Side-chain swaps in a nanobody designed against a Frondihabitans immunity protein

The target is immunity protein 8 of a polymorphic toxin system from unclassified Frondihabitans.

Target sequence: MTSQWTVQRFFDEIVPSAVLPAIATLLTPSERASVRIRIVDWEGADVSGETPIGENELMLEVTVLGEACGQYLFAPESVEEFERRFYNGLQDFISESTFGWGQLRGPVLPLSLDES

Starting nanobody, numbered sequentially: QVQLVESGGGLAKPGGSLRLSCVATGTGFTIYIAGWYRQAPGKDRELVAEIDTDGTTNYADSVKGRFTISRDDAKNAVYLQMSDLKSEDTAVYYCNILLIVRSPSRPPVDAYWGQGTRVTVSS

Predicted structure:
């Protein structure tokens, strides 16, 4: 039995444990100082904190220096699966961004294991 | 609306100390990452120190060992203890706080800047 995530619970629990560490690892301080994090619906609109993630197609949107990357939120995805996917997605976004073009930032994840 | 209020700047002599404070006003928010930046005349704004949610800190090489960042989440405050001040530390100091505001209409996590507090180190 899995607890249902709301948008507010995601911000309370998952952002600090998965999103912020990736941001701290992959972005420079100046880039971090520009960050905005939203959860939006299919049309790009902000949603209320009470919105259930599993019942809606929602996107986590991270904006850095005015450029945005989005990652869909999947209902059965575990926190550990999301953490890995988010880290990799942010890494890819940076390499394609104006501010980080062509850079492969952060550690290669040879030791980023689930048991850690 | 969240506002950051900085204080503690002023005039110091070389070798002196100052303590900067940054208080986020309002309720219903959580501080994620906070930091202090500085900007000397004619230069770009640069990181001085930052502290994340779990208390992990990062310092610019130029201040390491002399400055200490800390946070007090109960007071929504971030501090910079500056010791062994040098003329090169003269700048306007800004706090930056990444926080989330809990609201029915949300959103989101945003970064907020303070207005700046001036630090002058001179004999």
């Amino acid at each position: 039995m899995t607890s249902q995530w709301t948008v507010q619970r995601f911000f309370d629990e998952i952002v600090p444990s998965a999103v912020l560490p990736a941001i701290a690892t992959l972005l420079t301080p100046s880039e971090r100082a520009s960050v905005r994090i939203r959860i939006v619906d299919w049309e790009g609109a902000d949603v209320s904190g009470e919105t259930p993630i599993g019942e809606n197609e929602l996107m986590l949107e991270v904006t850095v220096l005015g450029e945005a990357c989005g990652q869909y939120l999947f209902a059965p995805e575990s926190v550990e699966e999301f953490e890995r996917r988010f880290y990799n997605g942010l890494q890819d976004f940076i390499s394609e961004s104006t501010f980080g073009w062509g850079q492969l930032r952060g550690p290669v994840l040879p030791l980023s294991l689930d048991e850690s | 609306q969240v506002q950051l209020v900085e204080s503690g700047g002023g005039l110091a002599k070389p070798g002196g100390s100052l303590r900067l404070s940054c208080v986020a006003t309002g309720t219903g928010f959580t501080i994620y990452i906070a930091g202090w930046y500085r900007q000397a005349p004619g230069k770009d704004r640069e990181l001085v120190a930052e502290i994340d949610t779990d208390g992990t800190t990062n310092y610019a090489d130029s201040v390491k060992g002399r400055f200490t960042i800390s946070r007090d989440d109960a007071k929504n405050a971030v501090y910079l203890q500056m010791s062994d001040l040098k003329s090169e530390d003269t700048a306007v100091y800004y706090c930056n706080i990444l926080l989330i505001v809990r609201s029915p209409s949300r959103p989101p996590v945003d970064a907020y800047w303070g207005q700046g507090t001036r630090v002058t180190v001179s004999s």

All structures and effects on binding are a prediction model's plausible estimates, not measurements.

Introduced into the starting design, P104M produces no net change in predicted binding. In CDR3, Pro104 only grazes the target's Ser48 and Gly49, while Met104 forms a backbone hydrogen bond with Gly49. That bond brings no evident benefit, and proline stays.

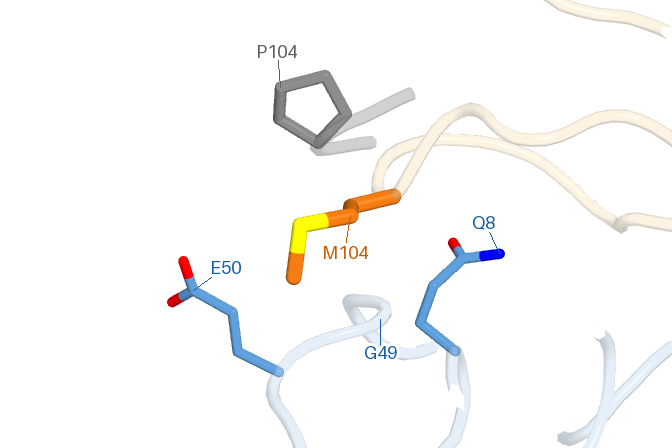
P104M near target Gln8, Gly49 and Glu50, with the old side chain gray, the new one orange and target residues blue. In every panel, a dashed line is a polar contact in that particular model; the text counts only contacts that most of the models share.

Given R102Y, the variant is expected to roughly equal the starting design in binding. Tyrosine at this CDR3 position rests against target Gln8, which arginine only brushes, and binder Pro107 gains contact with target Phe11. The extra packing seems to add little, and arginine remains.

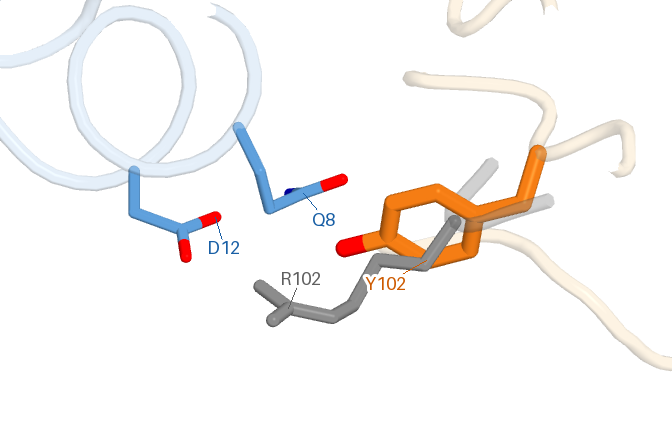
R102Y beside target Gln8 and Asp12.

The N96E variant is predicted to bind far less strongly than the starting design. Asn96 in CDR3 lies against target Ala33, whereas the glutamate variant cannot be placed reliably on the target. A longer, charged side chain probably fits poorly there.

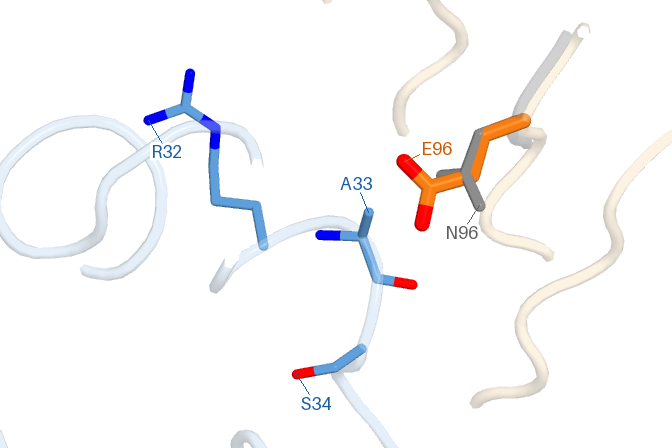
N96E, overlaid on the earlier pose, with target Arg32, Ala33 and Ser34.

In the presence of D110A, modelled binding appears enhanced. Asp110 in CDR3 forms a salt bridge with target Arg36, while alanine simply nestles against that arginine. The bridge may not repay the cost of stripping water from the aspartate. The swap is carried forward.

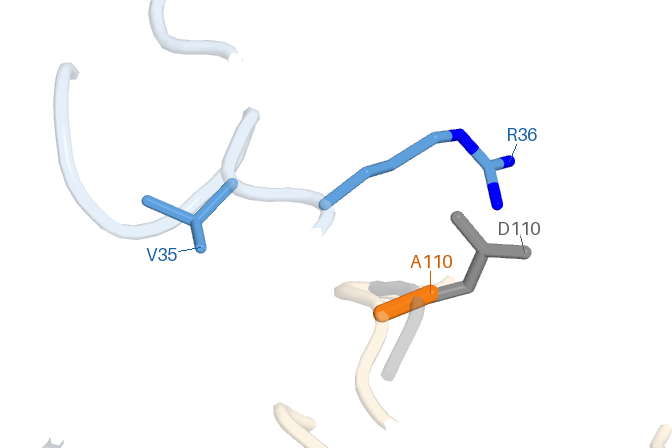
D110A beside target Val35 and Arg36.

Introduced into the best design so far, E50Y produces a large loss in predicted binding. The binder's Glu50, in CDR2, contacts target Pro29 and forms a salt bridge with Arg32. With tyrosine no dependable binding arrangement emerges, plausibly because the charge is gone and the ring crowds the site.

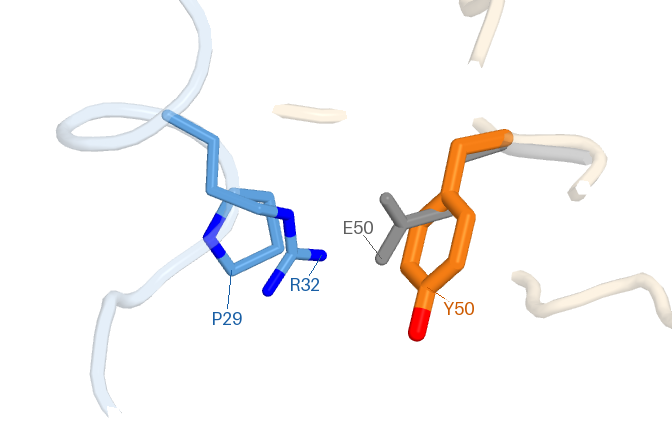
E50Y, overlaid on the earlier pose, with target Pro29 and Arg32.

Given V109R, the variant is expected to fall far short of the best design so far. Val109 in CDR3 touches target Phe11 and Ile37 and pairs with the Ile37 backbone. The variant's placement is uncertain, but a long, charged arginine presumably suits this hydrophobic patch poorly.

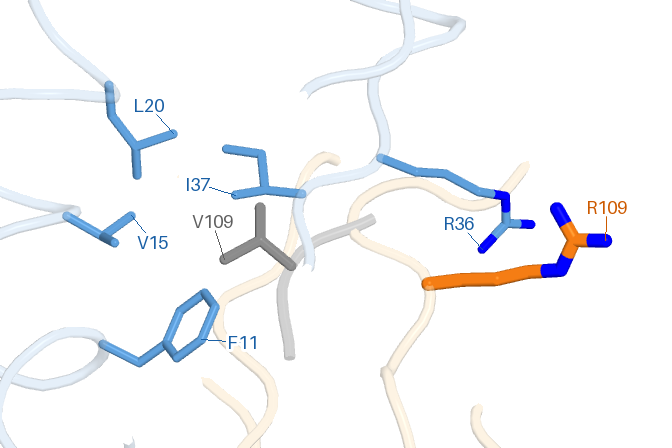
V109R, overlaid on the earlier pose, with target Phe11, Val15, Leu20, Arg36 and Ile37.

The prediction suggests that the E50Q variant binds less strongly than the best design so far. Glutamine replaces the salt bridge to target Arg32 with a hydrogen bond and loses the Pro29 contact. Because it is nearly the size of glutamate, the loss points to a role for charge.

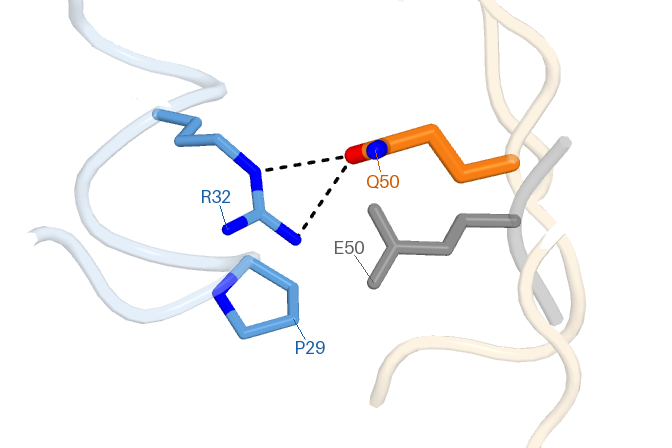
E50Q beside target Pro29 and Arg32.

In the presence of P107Y, computed binding appears greatly enhanced. Pro107 in CDR3 contacts target Arg38, while tyrosine spans both Arg36 and Arg38, and the binder's framework Trp113 gains a hydrogen bond to the backbone of target Ala33. The broad ring probably offers more packing surface. The swap is kept alongside D110A.

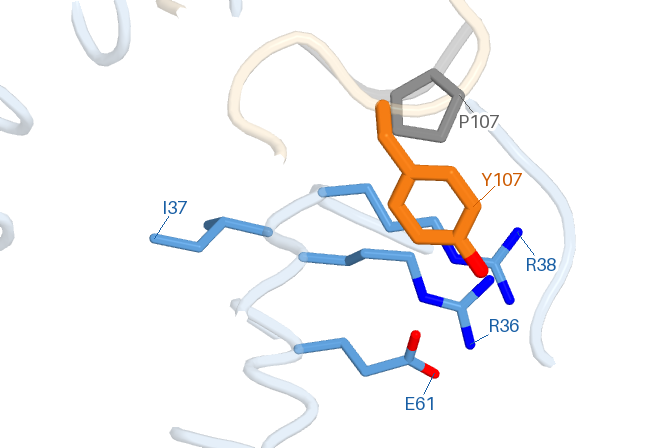
P107Y beside target Arg36, Ile37, Arg38 and Glu61.

Introduced into this new best design, R102P produces no net change in predicted binding. Arg102 here lies against target Gln8 and forms a salt bridge with Asp12, whereas proline scarcely reaches Gln8. The bridge therefore seems dispensable, though the swap is not adopted.

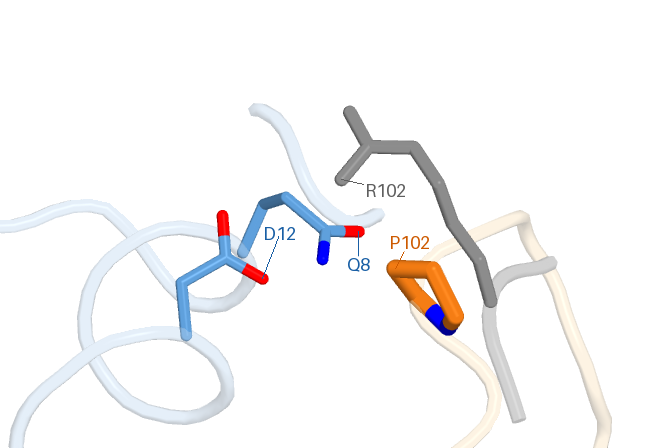
R102P beside target Gln8 and Asp12.

Given Y107Q, the variant is expected to bind far more weakly than the best design so far. Glutamine sits against target Gln8 and Phe11 instead of Arg36 and Arg38. Binder Pro108 also loses contact with target Phe11 and Arg38, and binder Ala110 with target Arg36, suggesting that the ring helps seat the surrounding loop.

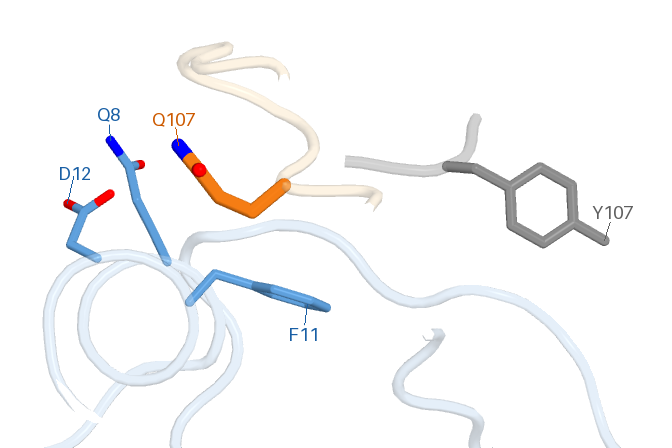
Y107Q, with the earlier binder overlaid on the new pose, near target Gln8, Phe11 and Asp12.

The A111G variant is modelled as binding far less strongly than the best design so far. This CDR3 position keeps its backbone hydrogen bond with target Val35 but loses its packing against Ala33 and Ser34, and binder Trp113 loses its bond to Ala33. The alanine methyl likely both fills a small space and restrains the backbone.

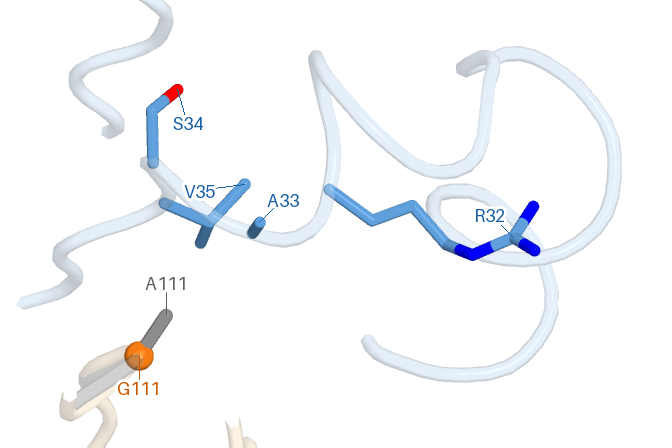
A111G beside target Arg32, Ala33, Ser34 and Val35.

In the presence of A110S, predicted binding appears unaffected. Serine only skims target Val35 and Arg36, and the binder's framework Tyr37 stops packing against target Pro29. Alanine is retained, although its earlier gain may owe more to removing aspartate than to its own contact with Arg36.

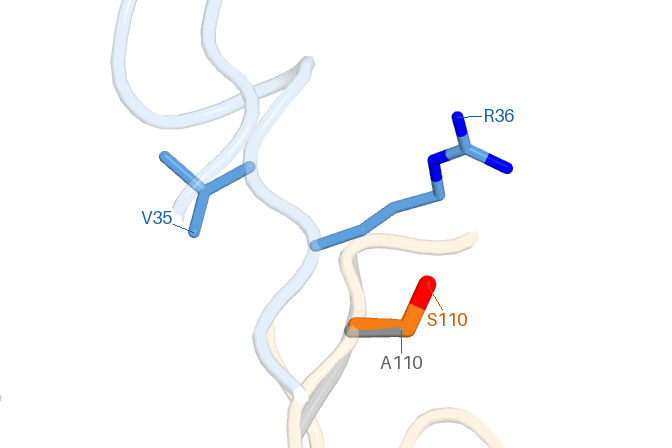
A110S beside target Val35 and Arg36.

Introduced into the best design so far, I100L leaves computed binding about level. The contact of this CDR3 residue shifts from target Leu20 to Phe11. Binder Tyr32 gains a hydrogen bond to the Phe11 backbone and contact with target Val15, while binder Trp113 loses its bond to target Ala33. These changes may cancel, and isoleucine stays.

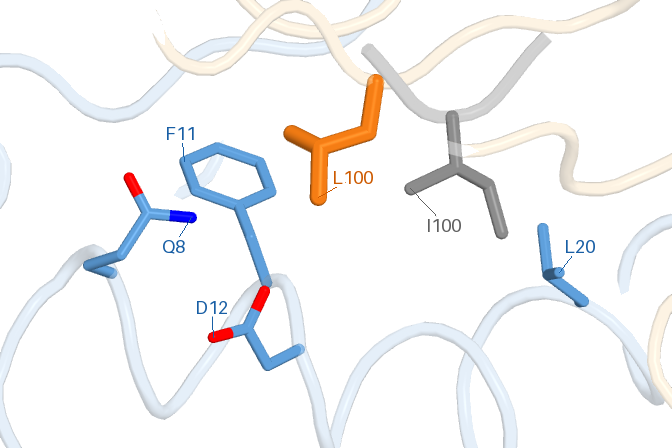
I100L beside target Gln8, Phe11, Asp12 and Leu20.

Given E50V, the variant is expected to fall short of the best design so far. Valine hardly reaches target Arg32 and gives up both the salt bridge and the Pro29 contact. As with glutamine and tyrosine, the missing negative charge is a likely cause.

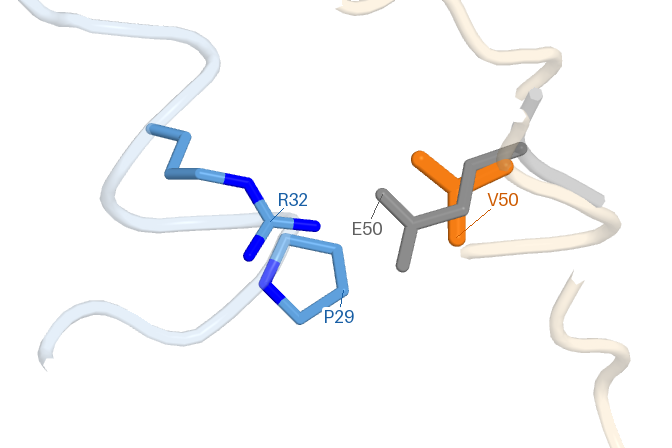
E50V beside target Pro29 and Arg32.

The P108F variant is predicted to bind more strongly than the best design so far. In CDR3, Pro108 contacts target Phe11 and Arg38, while phenylalanine keeps only Arg38. Binder Tyr107 moves from target Arg36 and Arg38 to Val7, Gln8 and Phe11, and binder Val109 loses contact with Phe11. The gain may reflect this rearrangement, which lets neighbouring rings cover both a target strand and a helix. The swap joins D110A and P107Y.

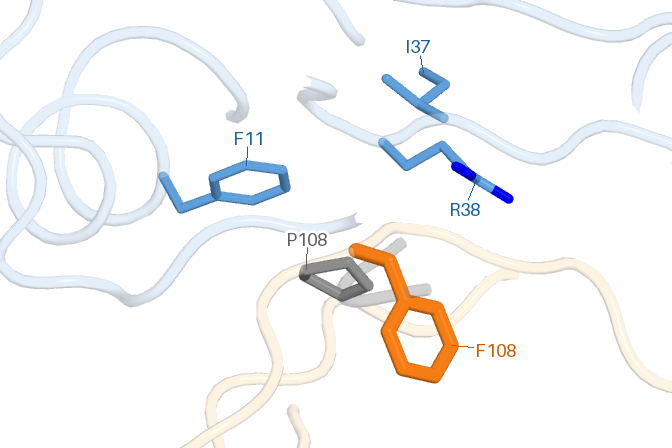
P108F beside target Phe11, Ile37 and Arg38.

In the presence of N58D, modelled binding appears unchanged. Neither residue at this CDR2 position makes lasting contact with the target, so the added charge presumably has no partner. Asparagine is kept.

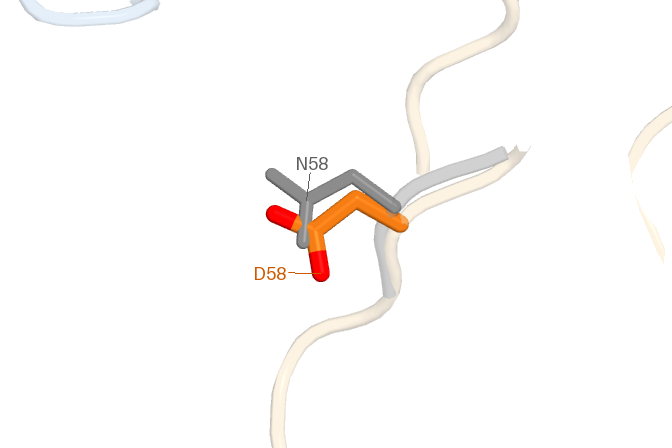
N58D, with no target residue near enough to draw.

Introduced into the best design so far, N96L produces a large loss in predicted binding. Leucine still touches target Ala33 but cannot make the hydrogen bond that Asn96 now forms with its backbone, and binder Ala111 loses contact with target Ser34. Together with N96E, this suggests a need for a compact, neutral hydrogen-bonding side chain.

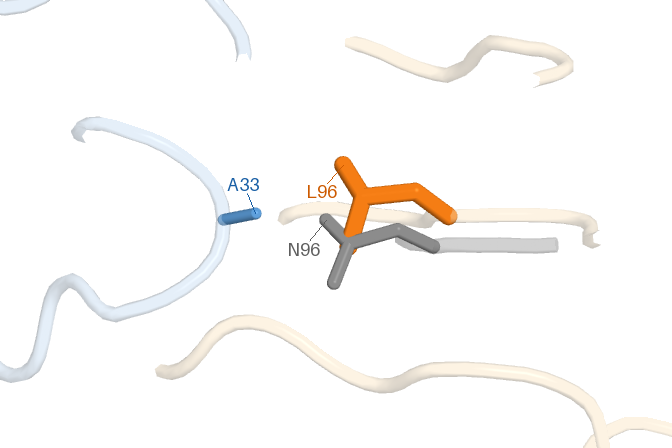
N96L beside target Ala33.

Given G55R, the variant is expected to roughly match the best design so far. Neither glycine nor arginine at this CDR2 position engages the target consistently. Binder Tyr107 loses contact with target Val7 at no apparent cost, and glycine stays.

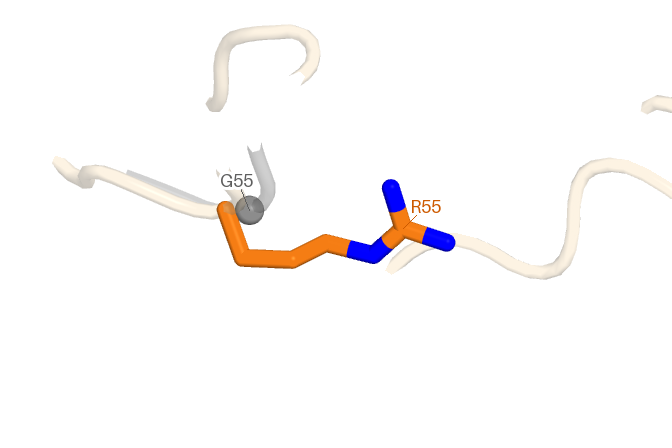
G55R, with no target residue near enough to draw.

The best design overall carries D110A/P107Y/P108F and is predicted to bind far better than the starting nanobody, through a confidently modelled interface.

Final sequence: QVQLVESGGGLAKPGGSLRLSCVATGTGFTIYIAGWYRQAPGKDRELVAEIDTDGTTNYADSVKGRFTISRDDAKNAVYLQMSDLKSEDTAVYYCNILLIVRSPSRYFVAAYWGQGTRVTVSS

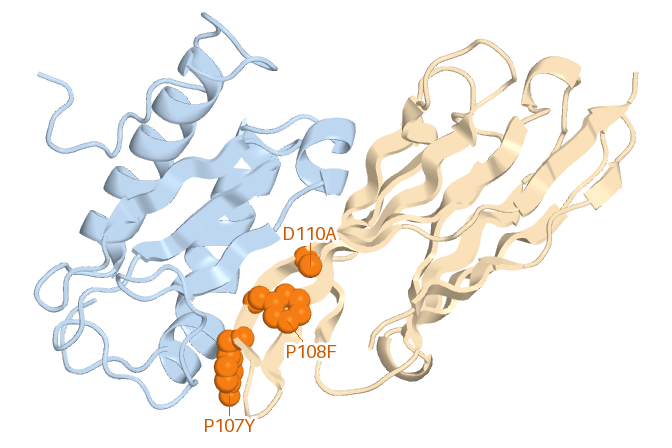
The final complex, with the target pale blue, the binder pale orange and the side chains changed by D110A/P107Y/P108F as orange spheres.

The predictions favor a binder whose CDR3 pairs with the backbone of target Val35 and Ile37, using a small alanine at 111 and a hydrophobic valine at 109. They favor aromatic rings at binder positions 107 and 108, facing the target's Phe11 helix and Arg38 respectively, and a small, uncharged residue at 110. Around target Arg32 and Ala33, the preferred binder residues are glutamate at 50 for the salt bridge and asparagine at 96 for the hydrogen bond, with framework Trp113 also contacting Ala33.

The same predictions argue against neutralizing binder position 50, or placing glutamate or leucine at 96, glutamine at 107, arginine at 109 or glycine at 111. The swaps tried at 55, 58, 100, 102 and 104 make little difference. Salt bridges are best judged individually: the one to target Arg32 appears valuable, the one to Asp12 optional, and the one to Arg36 better given up.